# Side-chain changes in a two-helix minibinder against thiamine phosphate synthase

## The tryptophan at the centre of the site

A helix tryptophan is the most distinctive residue of this site on thiamine phosphate synthase from a Bacteroidota bacterium. It offers a broad, greasy surface beside a positively charged arginine, and loops rich in proline, glycine and aromatic residues surround it. The enzyme takes part in making vitamin B1.

Target sequence: MRPYFEAMAVTPPHLEDLDRWTEQALRRGATALVLRLIHPPPLAKLWEWARRWVGVPWIAHARWATQCIGWGLHFPAPATPPGPKPDPSYLYGQSCHTPEEVRQAATWASYVWVGPFFPTPSHPGEQRFFPLEGLQELVQAYPALPVVAIGGLDTPERIQAVLQAGAKGFAAIRYFLG

The binder was a 69-residue minibinder that met this surface with two helices.

Starting design: MSLNKRFFVSRKLTRALVDGEDYIPEDYGMEGDVELFEDLVDEQSEIVDKNKDIIIESMRRNGWKLKLN

Co-folded model of the target and the binder:
Amino acid sequence: MRPYFEAMAVTPPHLEDLDRWTEQALRRGATALVLRLIHPPPLAKLWEWARRWVGVPWIAHARWATQCIGWGLHFPAPATPPGPKPDPSYLYGQSCHTPEEVRQAATWASYVWVGPFFPTPSHPGEQRFFPLEGLQELVQAYPALPVVAIGGLDTPERIQAVLQAGAKGFAAIRYFLG
Amino acid sequence: MSLNKRFFVSRKLTRALVDGEDYIPEDYGMEGDVELFEDLVDEQSEIVDKNKDIIIESMRRNGWKLKLN
Repeated sequence: MRPYFEAMAVTPPHLEDLDRWTEQALRRGATALVLRLIHPPPLAKLWEWARRWVGVPWIAHARWATQCIGWGLHFPAPATPPGPKPDPSYLYGQSCHTPEEVRQAATWASYVWVGPFFPTPSHPGEQRFFPLEGLQELVQAYPALPVVAIGGLDTPERIQAVLQAGAKGFAAIRYFLG
Repeated sequence: MSLNKRFFVSRKLTRALVDGEDYIPEDYGMEGDVELFEDLVDEQSEIVDKNKDIIIESMRRNGWKLKLN
């Protein structure tokens, strides 16, 4: 079984059909499903979706903690220190933009997202990118922490670049849209 | 309520609801906000009652070991 952090499929901000997105993401090799919709479906529809797609972990934005009971939760950057209490049986992730943020998250997070590495249509004005050499250093410094690359990973070439630099996985929106 | 407090309350309350344990506001740092605590319990109880089987399955899949069975 592949680790959940290897290929994390992230929803775009808007989706018409969550089930169709899920089928496509799984076909593209998704190992986890990360819901970051601006307008999520009603709660009953969300749980019908979860019941249908039990094969990989579901991860939601942490603000949904009281609705997505039992799900993995993902915290935006920067999290207010201290983070959630460590629970190695429960998935919680943290978005990080700097090595300092990774150092703080390493005390509690199950995994971290590090980026962005490349330009993305979602953030067209972004000019600050995490260097690939820095990624290699982070992975060497935190060998037990799944460091997942994110940000502009919409082609196999870009994905290979971060994996070759030592990322334990990647997270992407457009790669999983086919 | 802060993002971290929502996370803490939700996770601790989830375990109590799934395990059938008692829960009081003091254990969640909500002794000053009993009405809000009771609203959270009502909301989460309804979700757990309807979806307990897949909540347990998700927690076990993530490696969570339930203490009371």

The tryptophan is W47 of the target, and the arginine is R51. In the starting design, binder helix 2 ran over both, with I47, N51, I54 and I55 against W47 and D53 paired with R51. Binder helix 1 lay across target strand residues L73, F75 and Y92, with F7 at its centre. The structures and the binding effects below were all computed, none was measured, and any of them could be wrong.

Each mutant below was compared with the running best, the strongest predicted design up to that point. All changes were made in the binder.

## Arginines of helix 1 and the face of helix 2

The first mutant was R11Q/R15G/G63V. In the starting design, R11 packed against target Y90, R15 formed a salt bridge with target D87, and G63, in the loop after helix 2, lay at the edge of target S89. Predicted affinity fell sharply, and the starting design remained the running best. The model found no reliable placement for the mutant, so its contacts are unknown. Loss of the positive charge facing D87 may have contributed, but the three changes were not separated.

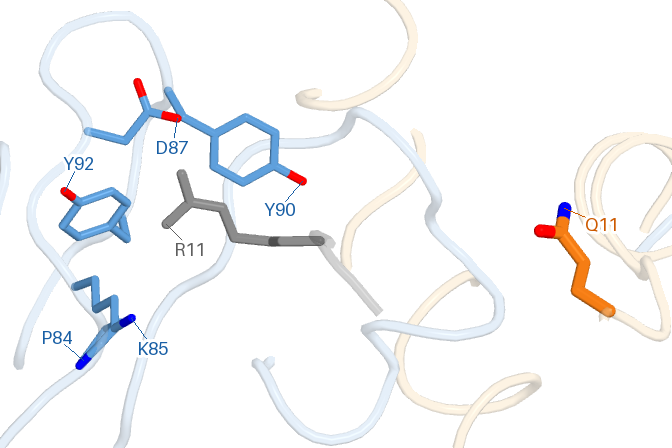
R11Q in the binder, laid onto the earlier design's pose, with the old side chain in gray, the new one in orange and target residues P84, K85, D87, Y90 and Y92 in blue. The close-ups each come from a single predicted structure, whose polar contacts are dashed; only those that persist from model to model count as bonds in the text.

K50A altered a helix 2 lysine that came only marginally near target R51. The change was predicted to leave binding about the same, and it was not carried forward. A50 was just as marginal beside R51, while binder F8 gained a contact with target P84. The lysine probably had little to lose, since its charge matched that of the arginine nearby.

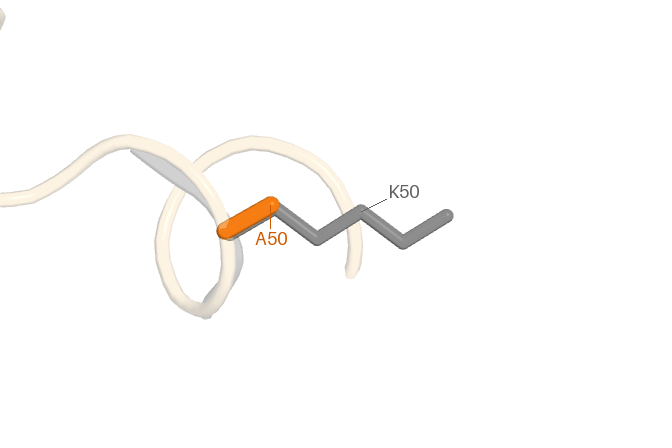
K50A in the binder, with no target residue close enough to be drawn.

I47F replaced a helix 2 isoleucine that touched target L43, W47, Q67 and I69. This single change was predicted to weaken binding greatly, and the running best stood. No trustworthy pose emerged for F47. The likeliest reason is size: a phenylalanine ring may not fit in the space that the isoleucine had filled.

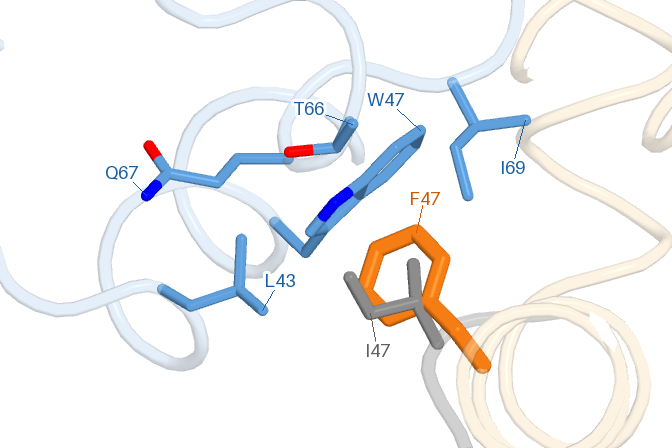
I47F in the binder, with target residues L43, W47, T66, Q67 and I69.

L40F changed a leucine near the start of helix 2 that only grazed target T66. Predicted affinity was essentially unchanged, so L40 stayed. F40 did settle against T66, and binder R11 gained a hydrogen bond to target Y92. The contacts do not explain why these additions brought no predicted benefit.

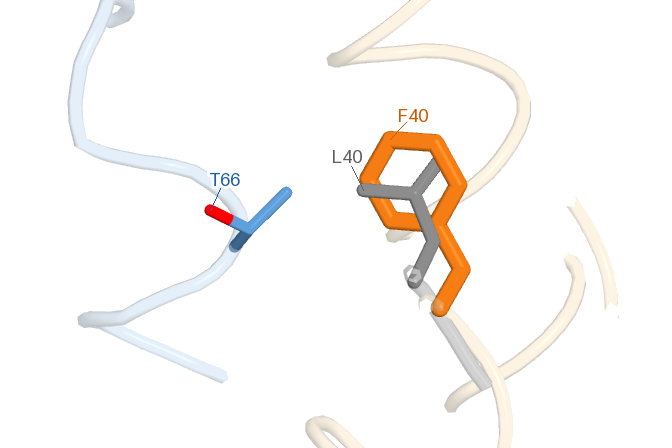
L40F in the binder, with target residue T66.

R61K affected the far end of helix 2, where the side chain of R61 hydrogen-bonded to the backbone of target V54 and V56. The change was expected to hurt, by a plain margin, and R61 was kept. The pose of K61 could not be modelled with confidence. Lysine keeps the positive charge but has a single nitrogen at its tip, so it may have been unable to replace both hydrogen bonds.

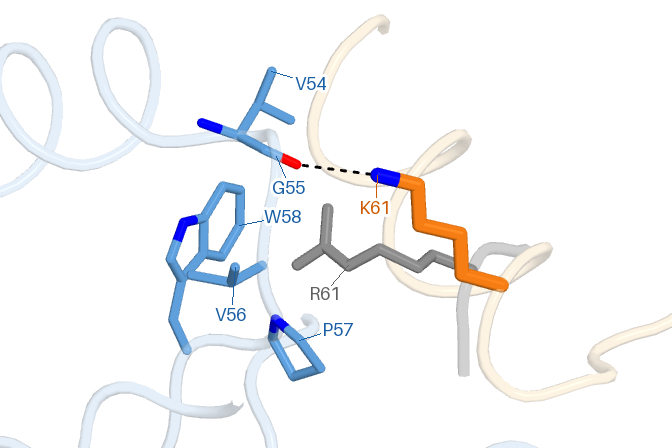
R61K in the binder, with target residues V54, G55, V56, P57 and W58.

## Helix 2 against W47, T66 and G70

E43Q/I54V/I55V combined three changes on helix 2. E43 lay at the margin of target T66 and Q67, I54 packed on target W47, A50, R51 and W58, and I55 packed on target W47 and I69. Together they were predicted to strengthen binding, and all three were carried forward in a new running best. V54 and V55 kept every target contact of the isoleucines they replaced, and Q43 also came near target L43. The backbone of binder K50 gained a hydrogen bond to target R51, and binder N62 gained a backbone-to-backbone one with target L91. Binder V48 lost I69, and binder W64 lost S89. Valine may simply have suited the space while staying greasy, but the mutant does not show which change mattered.

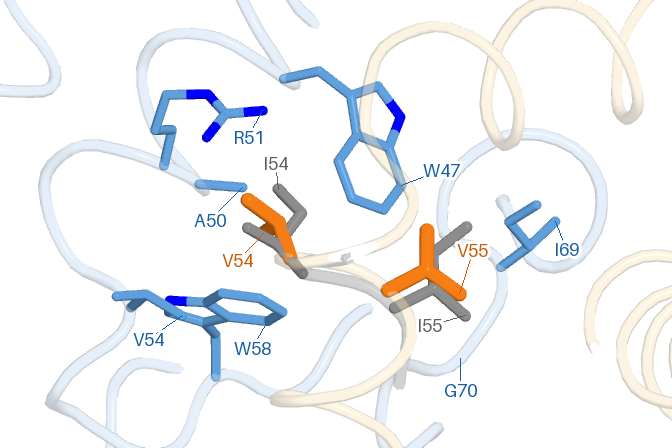
I54V and I55V in the binder, with target residues W47, A50, R51, V54, W58, I69 and G70.

I47M returned to the isoleucine that touched target L43, W47, Q67 and I69. Predicted affinity dropped by a large amount, and I47 remained. M47 still reached L43 and I69 but lost W47 and Q67. On helix 1, F7 exchanged target L73 and P86 for A62 and A65, L3 lost P76, and F8 gained P84. The lost contact with W47 is a plausible cause, since methionine is longer and more flexible than isoleucine.

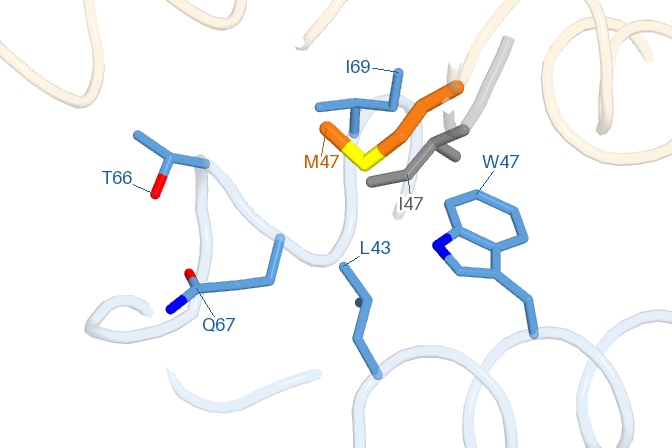
I47M in the binder, with target residues L43, W47, T66, Q67 and I69.

Q44F removed a helix 2 glutamine whose side chain hydrogen-bonded to the backbone of target T66 and packed on target I69. The change was predicted to strengthen binding, and F44 joined the running best. F44 packed on both T66 and I69, and the side chain of binder Q43 now made a hydrogen bond to the T66 backbone. Binder R6 gained target R63, binder W64 gained target G70, and binder S10 lost T66. The greasy ring probably suited I69 better than the polar glutamine had.

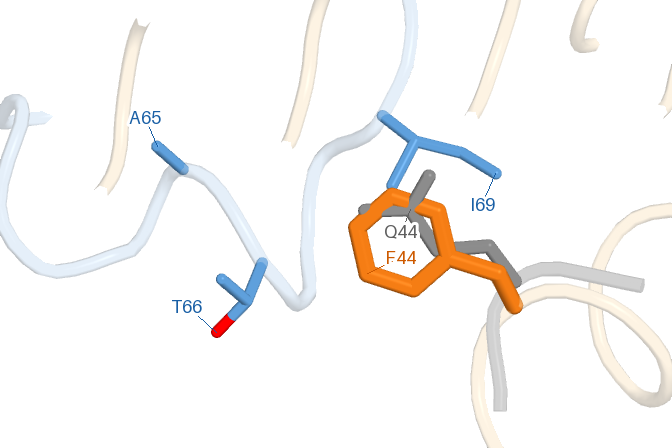
Q44F in the binder, with target residues A65, T66 and I69.

S58D changed a small helix 2 serine that packed on target W58 and whose side chain hydrogen-bonded to the backbone of target G70. It was predicted to weaken binding, though not among the most severe losses, and S58 was retained. D58 touched target W58 and W71, and its side chain hydrogen-bonded to the W71 backbone instead. Elsewhere, binder V55 lost I69, N62 lost its backbone hydrogen bond with L91, and W64 lost G70. A negative charge held among tryptophans may have cost more than the new hydrogen bond returned.

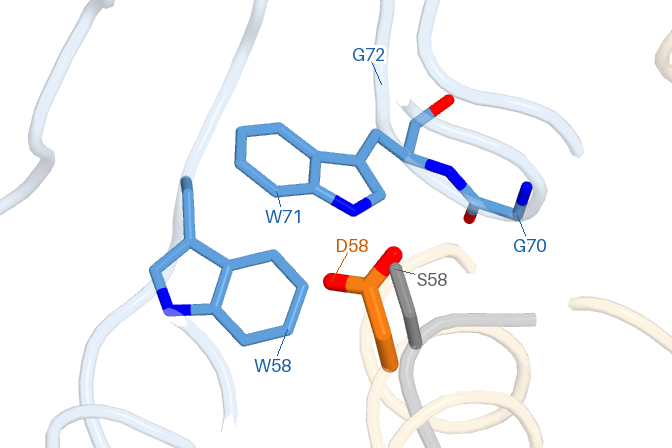
S58D in the binder, with target residues W58, G70, W71 and G72.

## T66, the proline loop and R51

R6K/L40M/F44Y touched both helices. R6 packed on target R63, L40 on target T66, and F44 on target T66 and I69. The mutant was predicted to bind far more weakly, and none of its changes was kept. K6 shifted to T66, M40 only skirted that residue, and Y44 kept both contacts of the phenylalanine. Binder L3 lost target P76, and binder V55 lost I69. These contacts do not reveal which change was responsible.

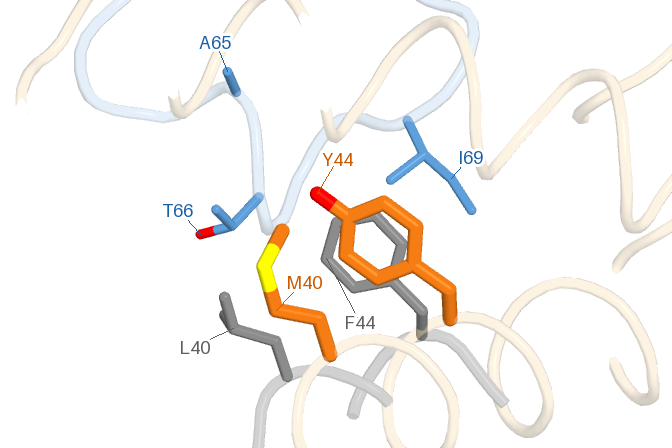
F44Y and L40M in the binder, with target residues A65, T66 and I69.

N4G/S10H/M59P made two changes on helix 1 and one on helix 2. The side chain of N4 hydrogen-bonded to the backbone of target P81 and packed on target P82, S10 did the same with target A65 alone, and M59 sat at the margin of target G70. Predicted affinity fell heavily, leaving the running best in place. The model gave no dependable pose. Proline tends to disrupt helices, so M59P may have been damaging, but the other two changes cannot be excluded.

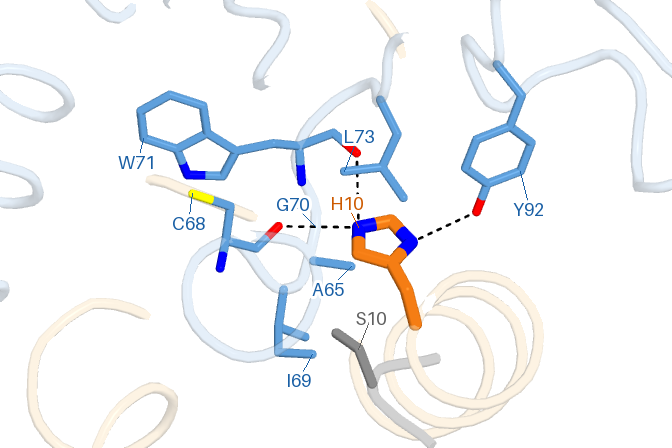
S10H in the binder, with target residues A65, C68, I69, G70, W71, L73 and Y92.

N4R/F44L/D53R again altered N4, with its contacts to target P81 and P82, and F44, which packed on target T66 and I69. It also reversed the charge of D53, the salt-bridge partner of target R51. The combination was expected to hurt badly, and it was set aside. R4 came only marginally near target T80, P81 and G83, L44 kept T66 and I69, and R53 held no lasting contact. Binder L3 lost A62, R6 lost R63, and Q43 lost L43. Placing one arginine opposite another is a likely part of the problem, though not a proven one.

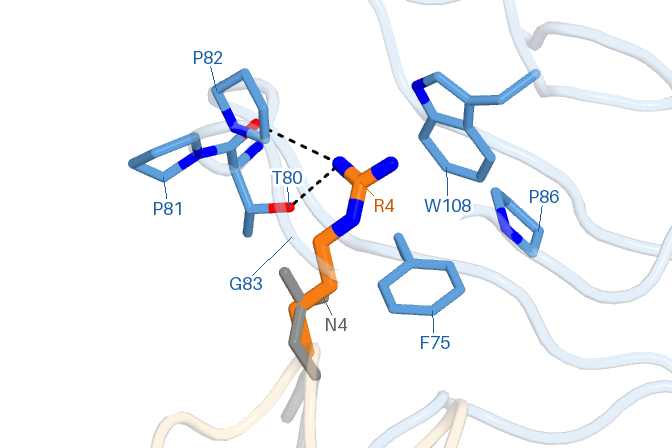
N4R in the binder, with target residues F75, T80, P81, P82, G83, P86 and W108.

L40G tested the leucine that by this point packed on target T66. This change alone was predicted to weaken binding greatly, and the leucine stayed. No credible pose was obtained. Glycine removes the whole side chain and loosens a helix, and either effect could be to blame.

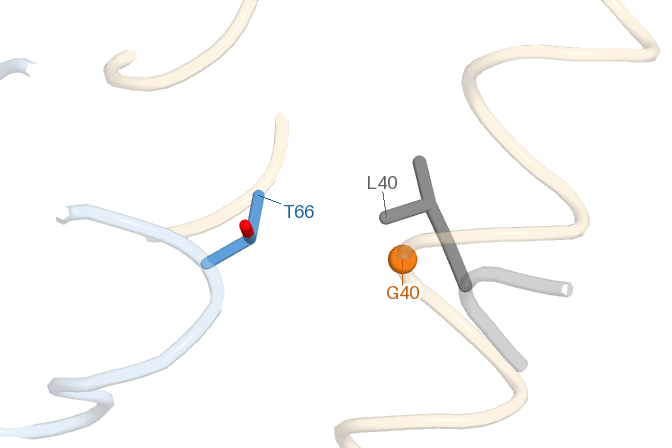
L40G in the binder, with target residue T66.

## R51, W58 and the ends of the helices

V54F enlarged the helix 2 valine that packed on target W47, A50, R51 and W58. Predicted affinity fell steeply, and V54 was retained. F54 kept R51 and added target V54, but lost W47, A50 and W58. The salt bridge between binder D53 and R51 disappeared, as did binder T14's contact with I69 and binder E57's with target V54. Binder M59 gained G70. The ring was probably too large for the space beside W47.

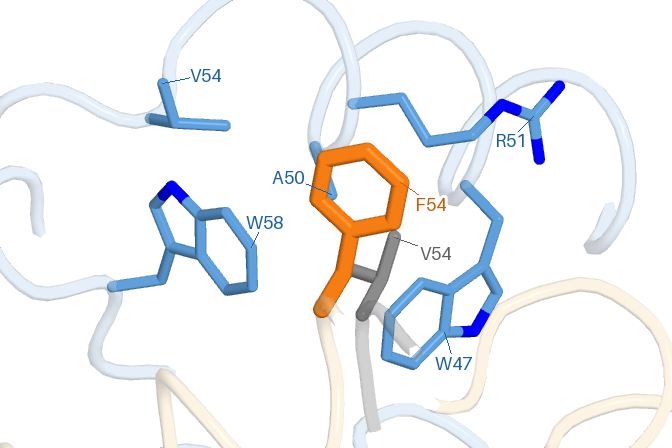
V54F in the binder, with target residues W47, A50, R51, V54 and W58.

F7V/F44Y/S58Y changed three contact residues at once. F7 packed on target L73, F75 and Y92, F44 on target T66 and I69, and S58 on target W58, with its side chain hydrogen-bonded to the backbone of G70. The mutant was predicted to bind much more weakly, and the running best did not change. V7 lost Y92, while Y44 kept both its contacts. Y58 packed on target P57, W58, G70 and W71, and its side chain hydrogen-bonded to the backbone of W58 and G72. Binder R11 gained L73 and Y92, and R61 gained G55, but R6 lost R63, L40 lost T66 and Q43 lost L43. Valine has no ring to set against Y92, which may be one factor among several.

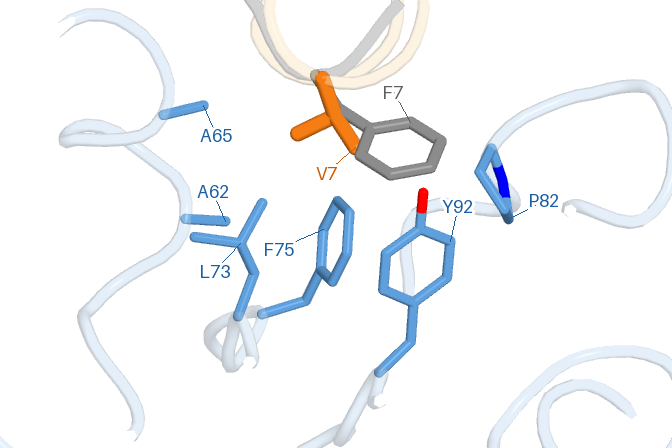
F7V in the binder, with target residues A62, A65, L73, F75, P82 and Y92.

N4E/V54Y/W64F combined changes at N4, which contacted target P81 and P82, at V54, which packed on target W47, A50, R51 and W58, and at W64, which packed on target G70 and Y90. Binding was predicted to weaken greatly, and all three original residues stayed. E4 kept only P82. Y54 touched R51 and target V54 but lost W47, A50 and W58, while F64 kept Y90, lost G70 and gained a backbone-to-backbone hydrogen bond with target S89. Binder M59 gained G70, but D53 lost its salt bridge with R51, V55 lost I69 and E57 lost target V54. V54F alone had shown the same losses around W47, so bulk at position 54 is a likely contributor.

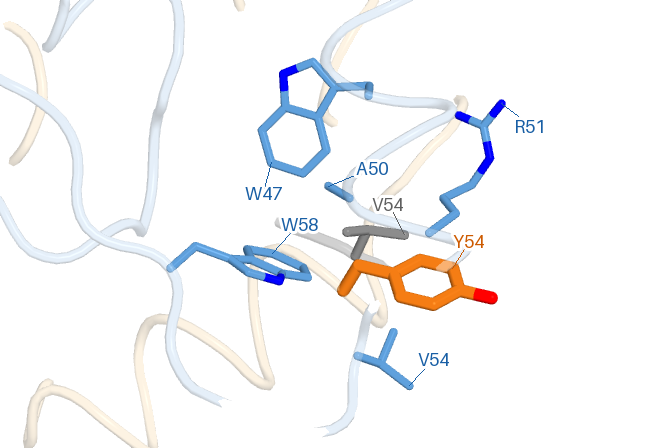
V54Y in the binder, with target residues W47, A50, R51, V54 and W58.

## The final design

The overall best was the starting design with E43Q/I54V/I55V and Q44F, and its predicted affinity was far higher than that of the start.

Final design: MSLNKRFFVSRKLTRALVDGEDYIPEDYGMEGDVELFEDLVDQFSEIVDKNKDVVIESMRRNGWKLKLN

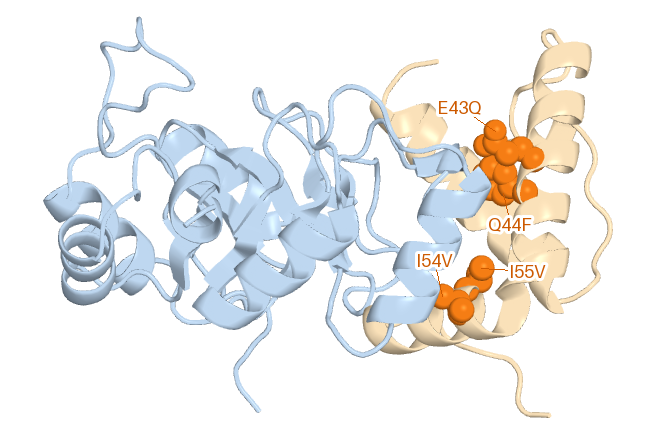
The whole final complex, with the target in pale blue, the binder in pale orange and the side chains that differ from the start as orange spheres.

## What this target wants from a binder

The predictions favor a compact, greasy helix 2 over target W47 and I69. Position 47 wants isoleucine: phenylalanine and methionine each failed there in single changes. Position 54 wants a small branched side chain, such as valine. Phenylalanine alone was strongly disfavored, and tyrosine fared badly in company. Valine also served at position 55, though its own effect was never isolated.

Facing target T66 and I69, position 44 favors phenylalanine over glutamine. Tyrosine and leucine kept the same contacts but appeared only in poor combinations, so their own merit is unknown. Position 40 should keep a real side chain: phenylalanine matched leucine in the starting design, whereas glycine was strongly disfavored in the later one.

Around the edge, polar groups need the right shape and charge. Position 61 favors arginine over lysine for the backbone of target V54 and V56. Position 58 favors a small, uncharged serine over aspartate, while tyrosine was tried only alongside other changes. An acid at position 53 suits target R51, and a positive charge there is best avoided, although that reversal was not tested alone. Position 50 matters little, at least for lysine against alanine.

On helix 1, F7 over L73, F75 and Y92, and N4 and S10 beside the target loops, are sensible residues to keep. The evidence is weaker, because every change to them came with others. The same doubt covers R11 and R15, near target Y90 and D87. Extra contacts alone are a poor guide, as L40F and the mutant containing S58Y both showed.